# Mutations at a nanobody interface with a DUF5615 domain-containing protein

The target is a bacterial DUF5615 domain-containing protein: MKLLFDENLSPKLPSRLADIFPNSLHVRDVDMKSTVDPIVWDYAKSNDLIIVSKDSDMHDLSLVFGNPPKVIWIRLGNCSTSQVERLLRRDFEAIDLFYQDKYLSLLALA

The starting nanobody, numbered sequentially along its chain, is: QVQLVESGGGLVQAEGSLRLSCLVSGDVSNIGFMGWYRQAPGKQREFVARIYNNGEIFYADSVRGRFTISKDNSKKTLYLQMGSLQPEDTAVYYCRLRAGRTYWGQGTQVTVSS

Predicted starting complex, target first:
Amino acid sequence: MKLLFDENLSPKLPSRLADIFPNSLHVRDVDMKSTVDPIVWDYAKSNDLIIVSKDSDMHDLSLVFGNPPKVIWIRLGNCSTSQVERLLRRDFEAIDLFYQDKYLSLLALA
Amino acid sequence: QVQLVESGGGLVQAEGSLRLSCLVSGDVSNIGFMGWYRQAPGKQREFVARIYNNGEIFYADSVRGRFTISKDNSKKTLYLQMGSLQPEDTAVYYCRLRAGRTYWGQGTQVTVSS
């Protein structure tokens, strides 16, 4: 399971979570540093990455584009990097099951 | 090469207890968590308990209050103390290590008779 973190999340999250989500990336790591756009979706699809974002538009975009890629939508509002990290660790079993599911396109975490 | 070896399974009467062990051999870096999973005949493998390297513990609702996960870092061993066992706890129990990638043990059979 590899994650692709959106621009609004810390670029340090890939290294902080490498123990349970190895080879994860931030959009900055792939020269997509400022926005989520269709190019990011194609990249995530081609590289078996799960998009992780706080942006509420991710729900609508996931409905339009489908699976792959899968999306984790973080619904914490204004939150620290440490809160995002703890959320992803807390809900690891839900994420693991979500990754294995053929049909689910979006997982909302709060 | 990392290997996980479970032991301590067997046949036990309902309301009985068992202690499972999982020995980790080989060198492992960047440990995220260790955990126990189980698979009953005809069912998918299910989560039982997880302990993170920082000591934070999570249980499945079905075992909370009856099972206790712990580890001994000096012995490189993960434990599952199972109490108040019921026939529904009958399964093959697997040790999991998440350290970048996932490693699985071979499993140990636990059978709870009524």

All structures and binding changes described here are computed by a model that predicts each variant's complex and assesses its interface; none is measured.

## CDR2 and its surroundings

The first variant carries E56W in the binder's CDR2, where E56 has no lasting contact with the target. It comes out far behind the starting design in the prediction. The model cannot place it reliably on the target, so there are no contacts to explain the result. The starting design remains the incumbent, the best design so far and the parent of the next variant.

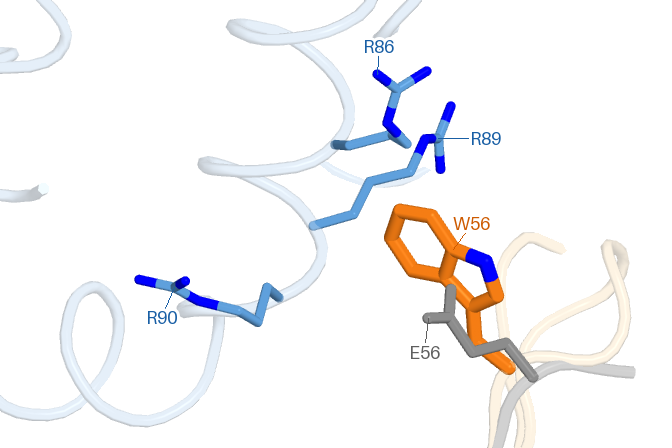
E56W laid onto the earlier pose near target R86, R89 and R90, with the old side chain in gray, the new one in orange and target residues in blue. Only one of the repeated predictions is pictured each time, with dashes for its possible hydrogen bonds; some don't hold up in repeat predictions, and the text doesn't count them.

R50K alters a CDR2 arginine that hydrogen-bonds to the backbone of target R90. The mutation is expected to enhance affinity greatly and is carried forward. K50 bonds to the backbones of both R89 and R90, lies against R90 and E93, and forms a salt bridge with E93. Binder F58 also gains contact with R86 and R89, while binder N30 and R98 let go of D19 and I20, respectively. The compact ammonium group of lysine probably fits among these backbone oxygens and the carboxylate better than a broad, flat guanidinium does.

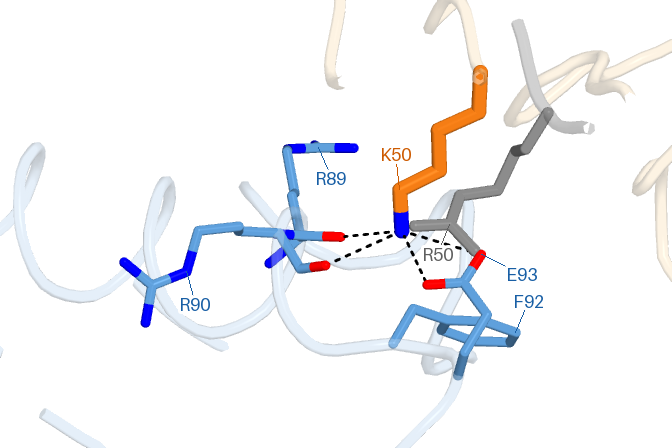
R50K beside target R89, R90, F92 and E93.

Y52D replaces a CDR2 tyrosine that rests against target I20 and R89 and bonds to the backbone of R89. This variant comes out ahead in the prediction and becomes the incumbent. D52 only grazes R89, but binder N30 returns to D19, N53 gains a hydrogen bond to D19, and R98 recovers its bond to the I20 backbone. Binder F58, meanwhile, loses R86 and R89. Removing the ring may let the loops settle closer to D19, and a negative charge plausibly suits the nearby arginines.

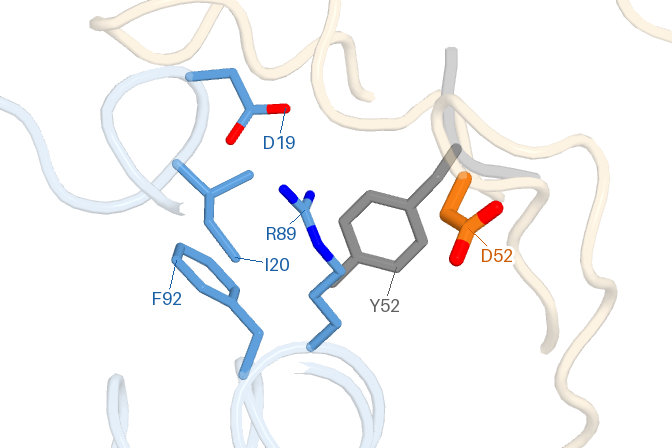
Y52D with target D19, I20, R89 and F92.

G32A/N53S/E56W combines a CDR1 mutation with two in CDR2. In the incumbent, G32 skims target D19, I20 and R89, N53 hydrogen-bonds to D19, and E56 now lies against R86 in a salt bridge. The combination is expected to help, and all three mutations are kept. A32 sits against D19 and I20, S53 preserves the bond to D19, and W56 spreads across E85, R86 and R89. Elsewhere in the binder, D52 gains a salt bridge with R89, N54 bonds to E85 and F58 regains R86, while the N30 contact with D19, the R96 bridge to D96 and the R98 bond to I20 disappear.

An indole can cover the long side chains of a charged helix, and a methyl group can fill a small gap, but no single mutation can be credited. Since E56W fares badly in the starting design, its effect seems to depend on the surrounding residues.

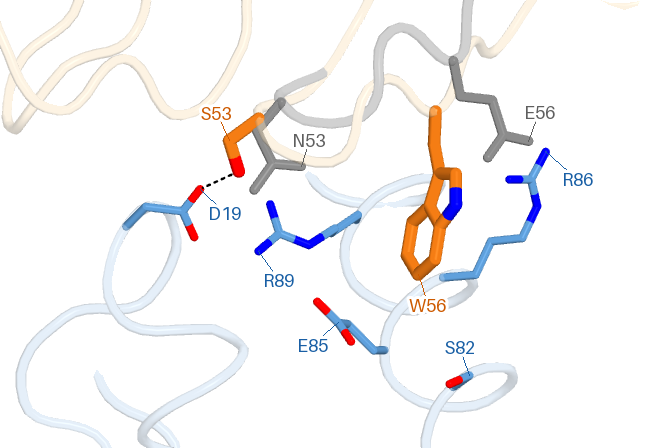
E56W and N53S with target D19, S82, E85, R86 and R89.

## Contacts around F92 and the arginine-rich helix

F33Y adds a hydroxyl to the CDR1 ring that contacts target I20 and F92. It is expected to hurt considerably and is not retained. Y33 keeps both contacts and adds a hydrogen bond to E93, and the binder's I57 backbone bonds to R86, but framework residue F47 loses its contact with E93. The hydroxyl may disturb the arrangement around E93, which binder Y37 and K50 already engage. An extra hydrogen bond need not improve an interface.

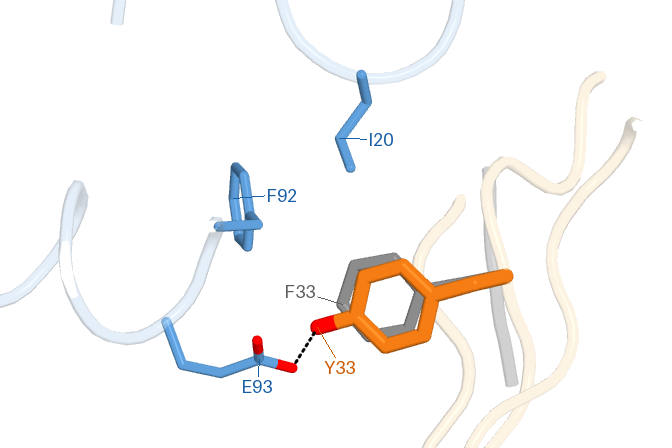
F33Y next to target I20, F92 and E93.

In F58D, a carboxylate takes the place of the CDR2 ring lying across target R86, R89 and R90. The prediction puts this variant far behind the incumbent and yields no dependable binding arrangement. Although aspartate complements the arginines in charge, it probably cannot replace the broad surface that a ring offers their aliphatic stems and flat ends.

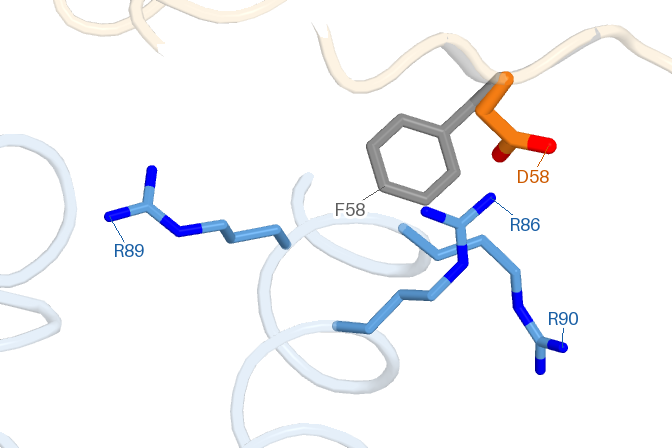
F58D laid onto the earlier pose, with target R86, R89 and R90.

K50Q substitutes a neutral amide for the lysine that bridges to target E93 and bonds to the R89 and R90 backbones. A large reduction in affinity is expected, and the model finds no convincing complex. Glutamine can donate hydrogen bonds, but it is shorter and cannot form the salt bridge. Taken with the starting arginine, this suggests that the site needs both the charge and the shape of lysine.

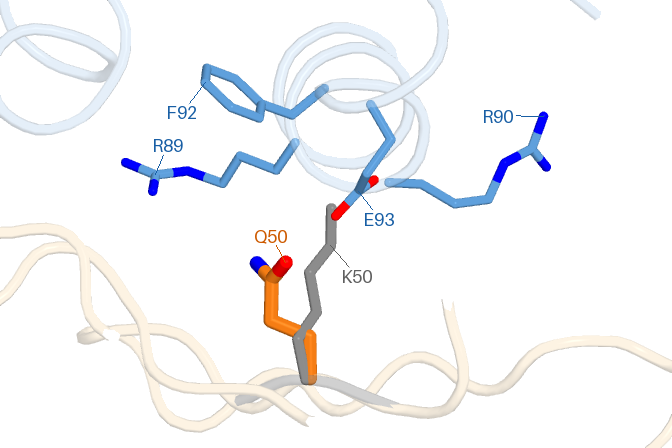
K50Q superposed on the earlier pose beside target R89, R90, F92 and E93.

F58Y hydroxylates the ring that covers target R86, R89 and R90. Predicted affinity is essentially unchanged, and the incumbent stays. Y58 keeps all three contacts, while binder D52 adds close contact with R89 and the I57 backbone bonds to R86. The shared ring seems to do the work, with the hydroxyl tolerated but offering no clear benefit.

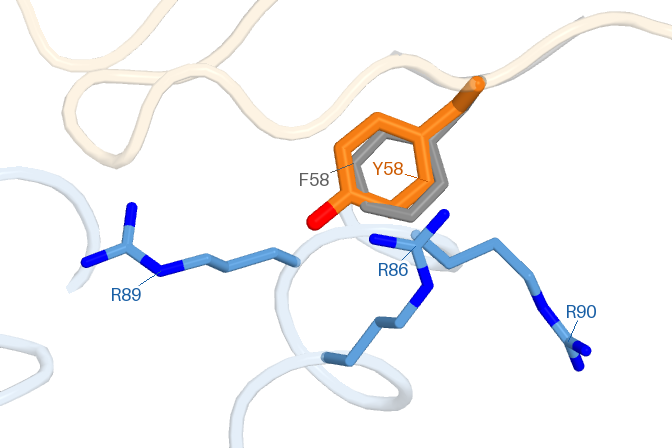
F58Y against target R86, R89 and R90.

## The CDR2 turn and neighboring positions

N54Y enlarges a CDR2 residue that hydrogen-bonds to target E85. It comes out behind in the prediction and is set aside. Y54 still bonds to E85, lies against E85 and R89, and reaches the backbone of target R16. These added contacts do not explain the decline. Asparagine readily adopts the backbone angles of tight turns, so the cost may lie within the loop.

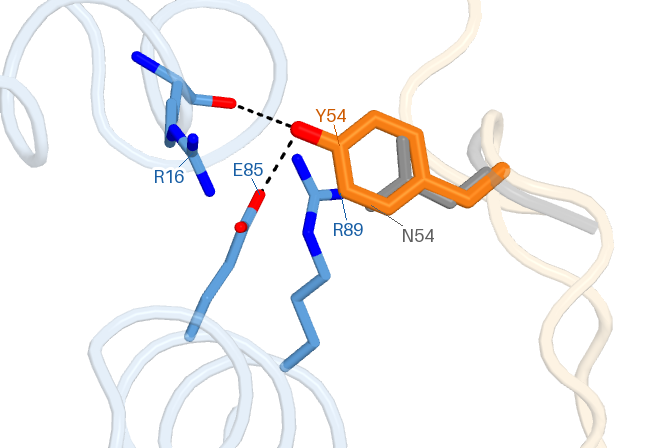
N54Y with target R16, E85 and R89.

F33Y/D52F/W56F changes the binder's contact with I20 and F92, its salt bridge to R89, and its cover over E85, R86 and R89, respectively. Together the mutations are expected to hurt severely, and no reliable placement emerges. F33Y is already very unfavorable alone, so the removal of the carboxylate and the smaller ring at 56 cannot be judged separately.

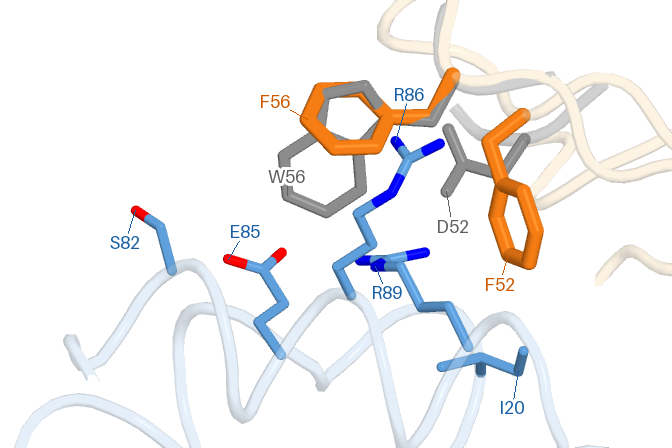
W56F and D52F laid onto the earlier pose near target I20, S82, E85, R86 and R89.

F58S puts a small polar residue in place of the ring over target R86, R89 and R90. Affinity is expected to fall sharply, and the model again fails to settle on a complex. Because neutral serine fares as badly as aspartate while tyrosine is tolerated, loss of the ring is the likely common cause.

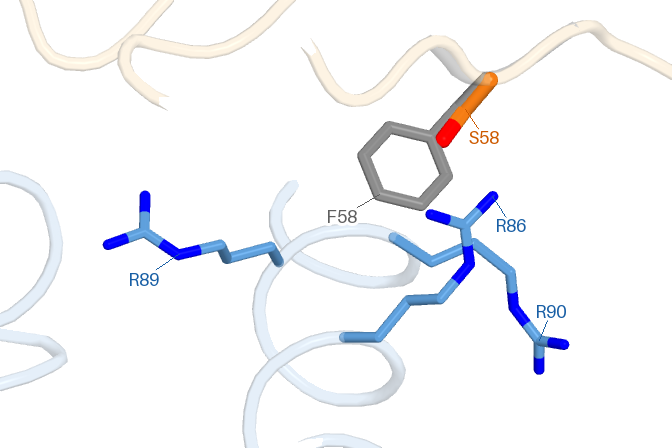
F58S superposed on the earlier pose, with target R86, R89 and R90.

N54F/W56F/F58W alters the residue bonded to target E85 and the two rings that together span E85, R86, R89 and R90. This variant lands far behind in the prediction. F54 contacts only R89, F56 only R86 and W58 only R90. Binder D52 loses its salt bridge and S53 its bond to D19, although CDR3 regains D96 through R96 and I20 through R98. Aromatic character alone appears insufficient, and each ring may need the right size for its place, though the three effects cannot be separated.

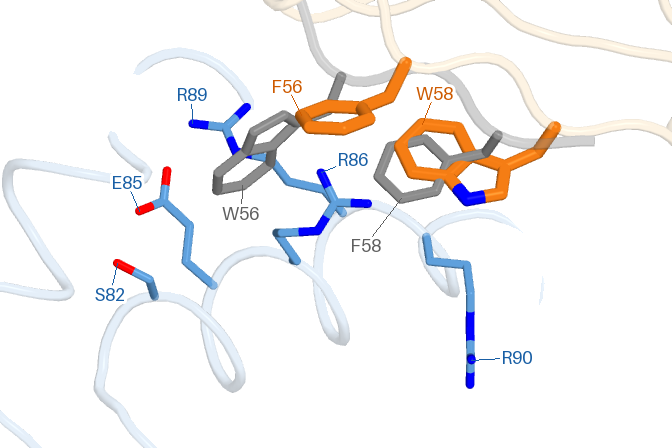
F58W and W56F with target S82, E85, R86, R89 and R90.

S53D introduces a charge at the CDR2 serine that hydrogen-bonds to target D19. The mutation is expected to reduce affinity and is dropped. D53 loses the bond and only brushes D19. Serine and the original asparagine can both donate a hydrogen bond to this carboxylate, whereas an ionized aspartate cannot and probably repels it.

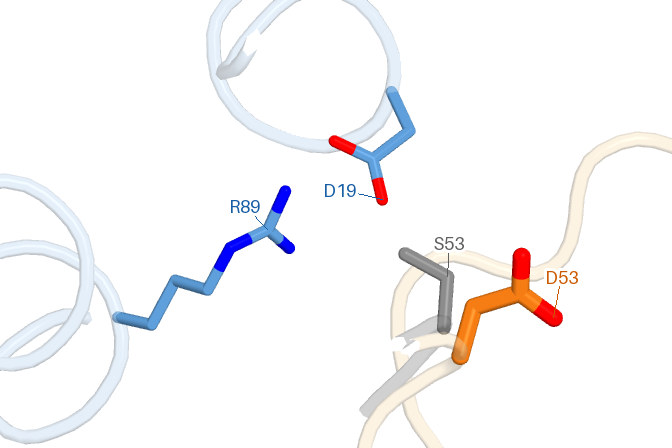
S53D near target D19 and R89.

## The sites facing E93, R86 and I20

K50R/W56D/F58Y changes the lysine held between target E93 and the R89 and R90 backbones, along with both rings over the arginines. It is expected to hurt substantially. R50 keeps the salt bridge but bonds only to the R89 backbone, D56 finds no stable partner, and Y58 contacts only R90. The polar contacts of binder D52, S53 and N54 vanish, while CDR3 picks up F92, D96 and the I20 backbone. Since F58Y alone is neutral, the likelier causes are the return to arginine and the loss of the indole.

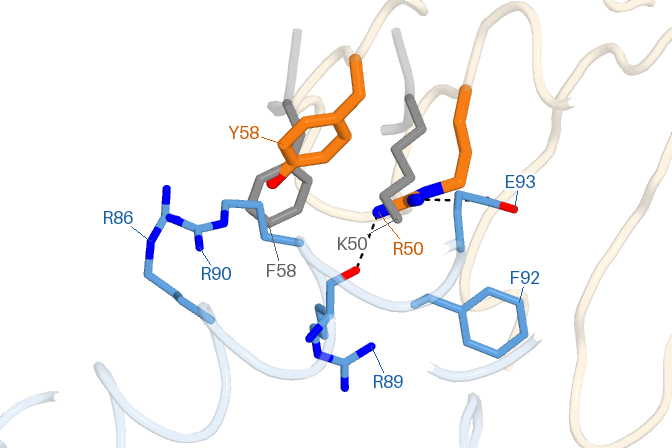
K50R and F58Y beside target R86, R89, R90, F92 and E93.

S53A/I57G/F58G trims three CDR2 side chains: S53 bonds to target D19, I57 scarcely reaches R86, and F58 covers R86, R89 and R90. The prediction leaves it far behind, without a trustworthy complex. Losing the ring at 58 could suffice, as the aspartate and serine variants suggest. The missing hydroxyl and the flexibility of two adjacent glycines may add to the cost.

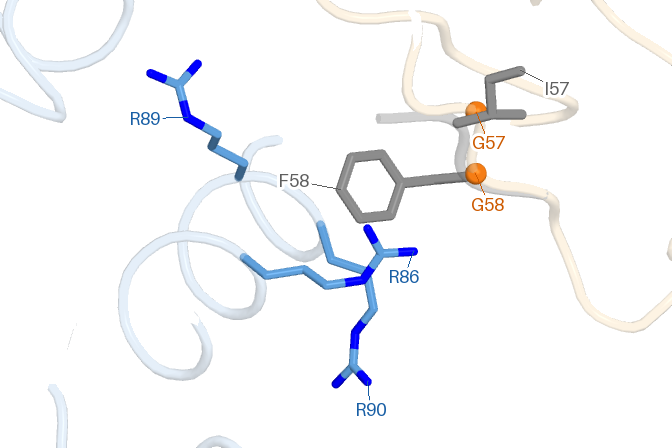
F58G and I57G laid onto the earlier pose by target R86, R89 and R90.

K50R/D52Y/W56D restores two starting residues, at the sites bridging to target E93 and R89, and replaces the indole over E85, R86 and R89. A steep loss of affinity is expected. R50 bridges to E93 but lacks the bond to the R90 backbone, Y52 resumes its original contacts with I20 and R89, and D56 pairs with R86. Binder R96 bridges to E93 and D96, while S53 and N54 lose their hydrogen bonds. The new salt bridges apparently do not compensate for reversing two favorable mutations and removing the indole.

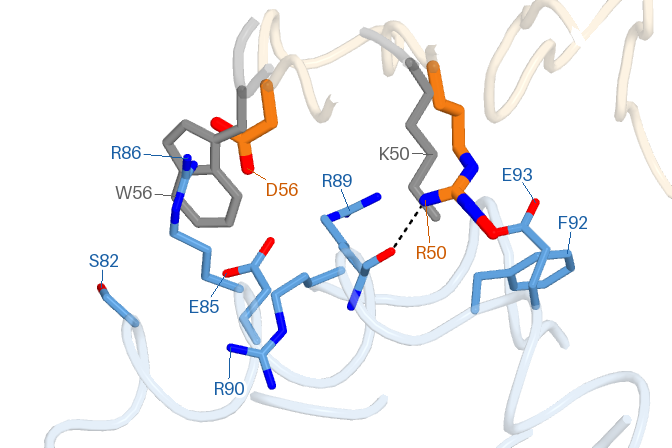
K50R and W56D with target S82, E85, R86, R89, R90, F92 and E93.

F33M exchanges the CDR1 ring against target I20 and F92 for a flexible hydrophobic chain. It comes out far behind the incumbent in the prediction. M33 loses both contacts and only just reaches E93. Binder A32 loses I20 and F47 loses E93, although I57 gains a backbone bond to R86 and R96 a bridge to E93. Considered alongside tyrosine, methionine suggests that this patch needs a rigid ring with no polar tip.

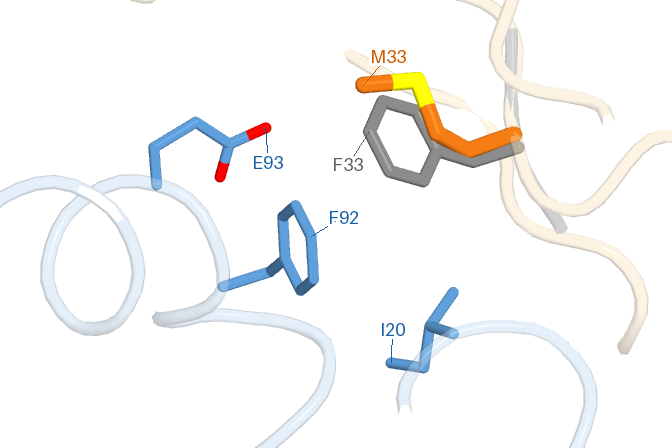
F33M with target I20, F92 and E93.

D52Y/S53Q/F58D changes the salt bridge to target R89, the hydrogen bond to D19 and the ring over the three arginines. The set is expected to hurt greatly, and the model offers no credible placement. F58D has a similar effect alone, and D52Y reverses an earlier gain, so little can be inferred about glutamine at 53.

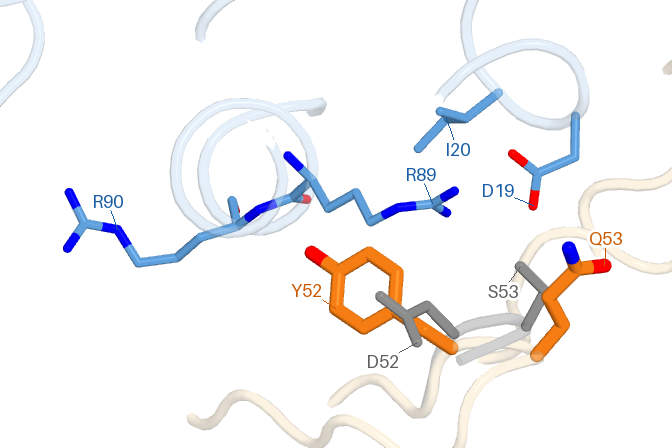
D52Y and S53Q superposed on the earlier pose near target D19, I20, R89 and R90.

## What the target favors in a binder

The best design overall is G32A/R50K/Y52D/N53S/E56W, which has a confidently modelled interface and comes out far ahead of the starting design in the prediction.

Its sequence is: QVQLVESGGGLVQAEGSLRLSCLVSGDVSNIAFMGWYRQAPGKQREFVAKIDSNGWIFYADSVRGRFTISKDNSKKTLYLQMGSLQPEDTAVYYCRLRAGRTYWGQGTQVTVSS

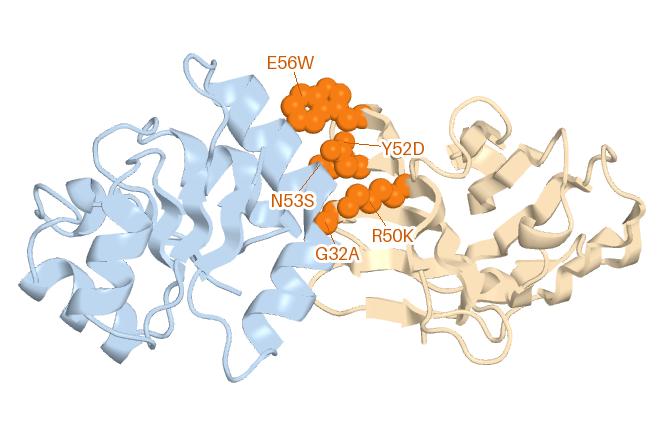
The whole final complex, with the target in pale blue, the binder in pale orange and side chains that differ from the start as orange spheres.

The predictions favor an interface built from CDR2, CDR1 and nearby framework residues. Binder position 50 prefers lysine, which engages target E93 and the R89 and R90 backbones, with Y37 and F47 also contacting E93. Position 33 prefers phenylalanine against I20 and F92, beside a small alanine at 32. The target's R86, R89 and R90 call for aromatic cover from phenylalanine or tyrosine at 58. Tryptophan at 56 extends that cover, although it and A32 are supported only in combination.

Around these contacts, the predictions favor small polar residues: aspartate at 52 facing R89, a neutral donor at 53 facing D19, and asparagine at 54 facing E85. They argue against arginine or glutamine at 50, tyrosine or methionine at 33, tyrosine at 52 or 54, and an acid at 53. They also warn against trading the ring at 58 for a small polar residue, even one whose charge complements the target's arginines.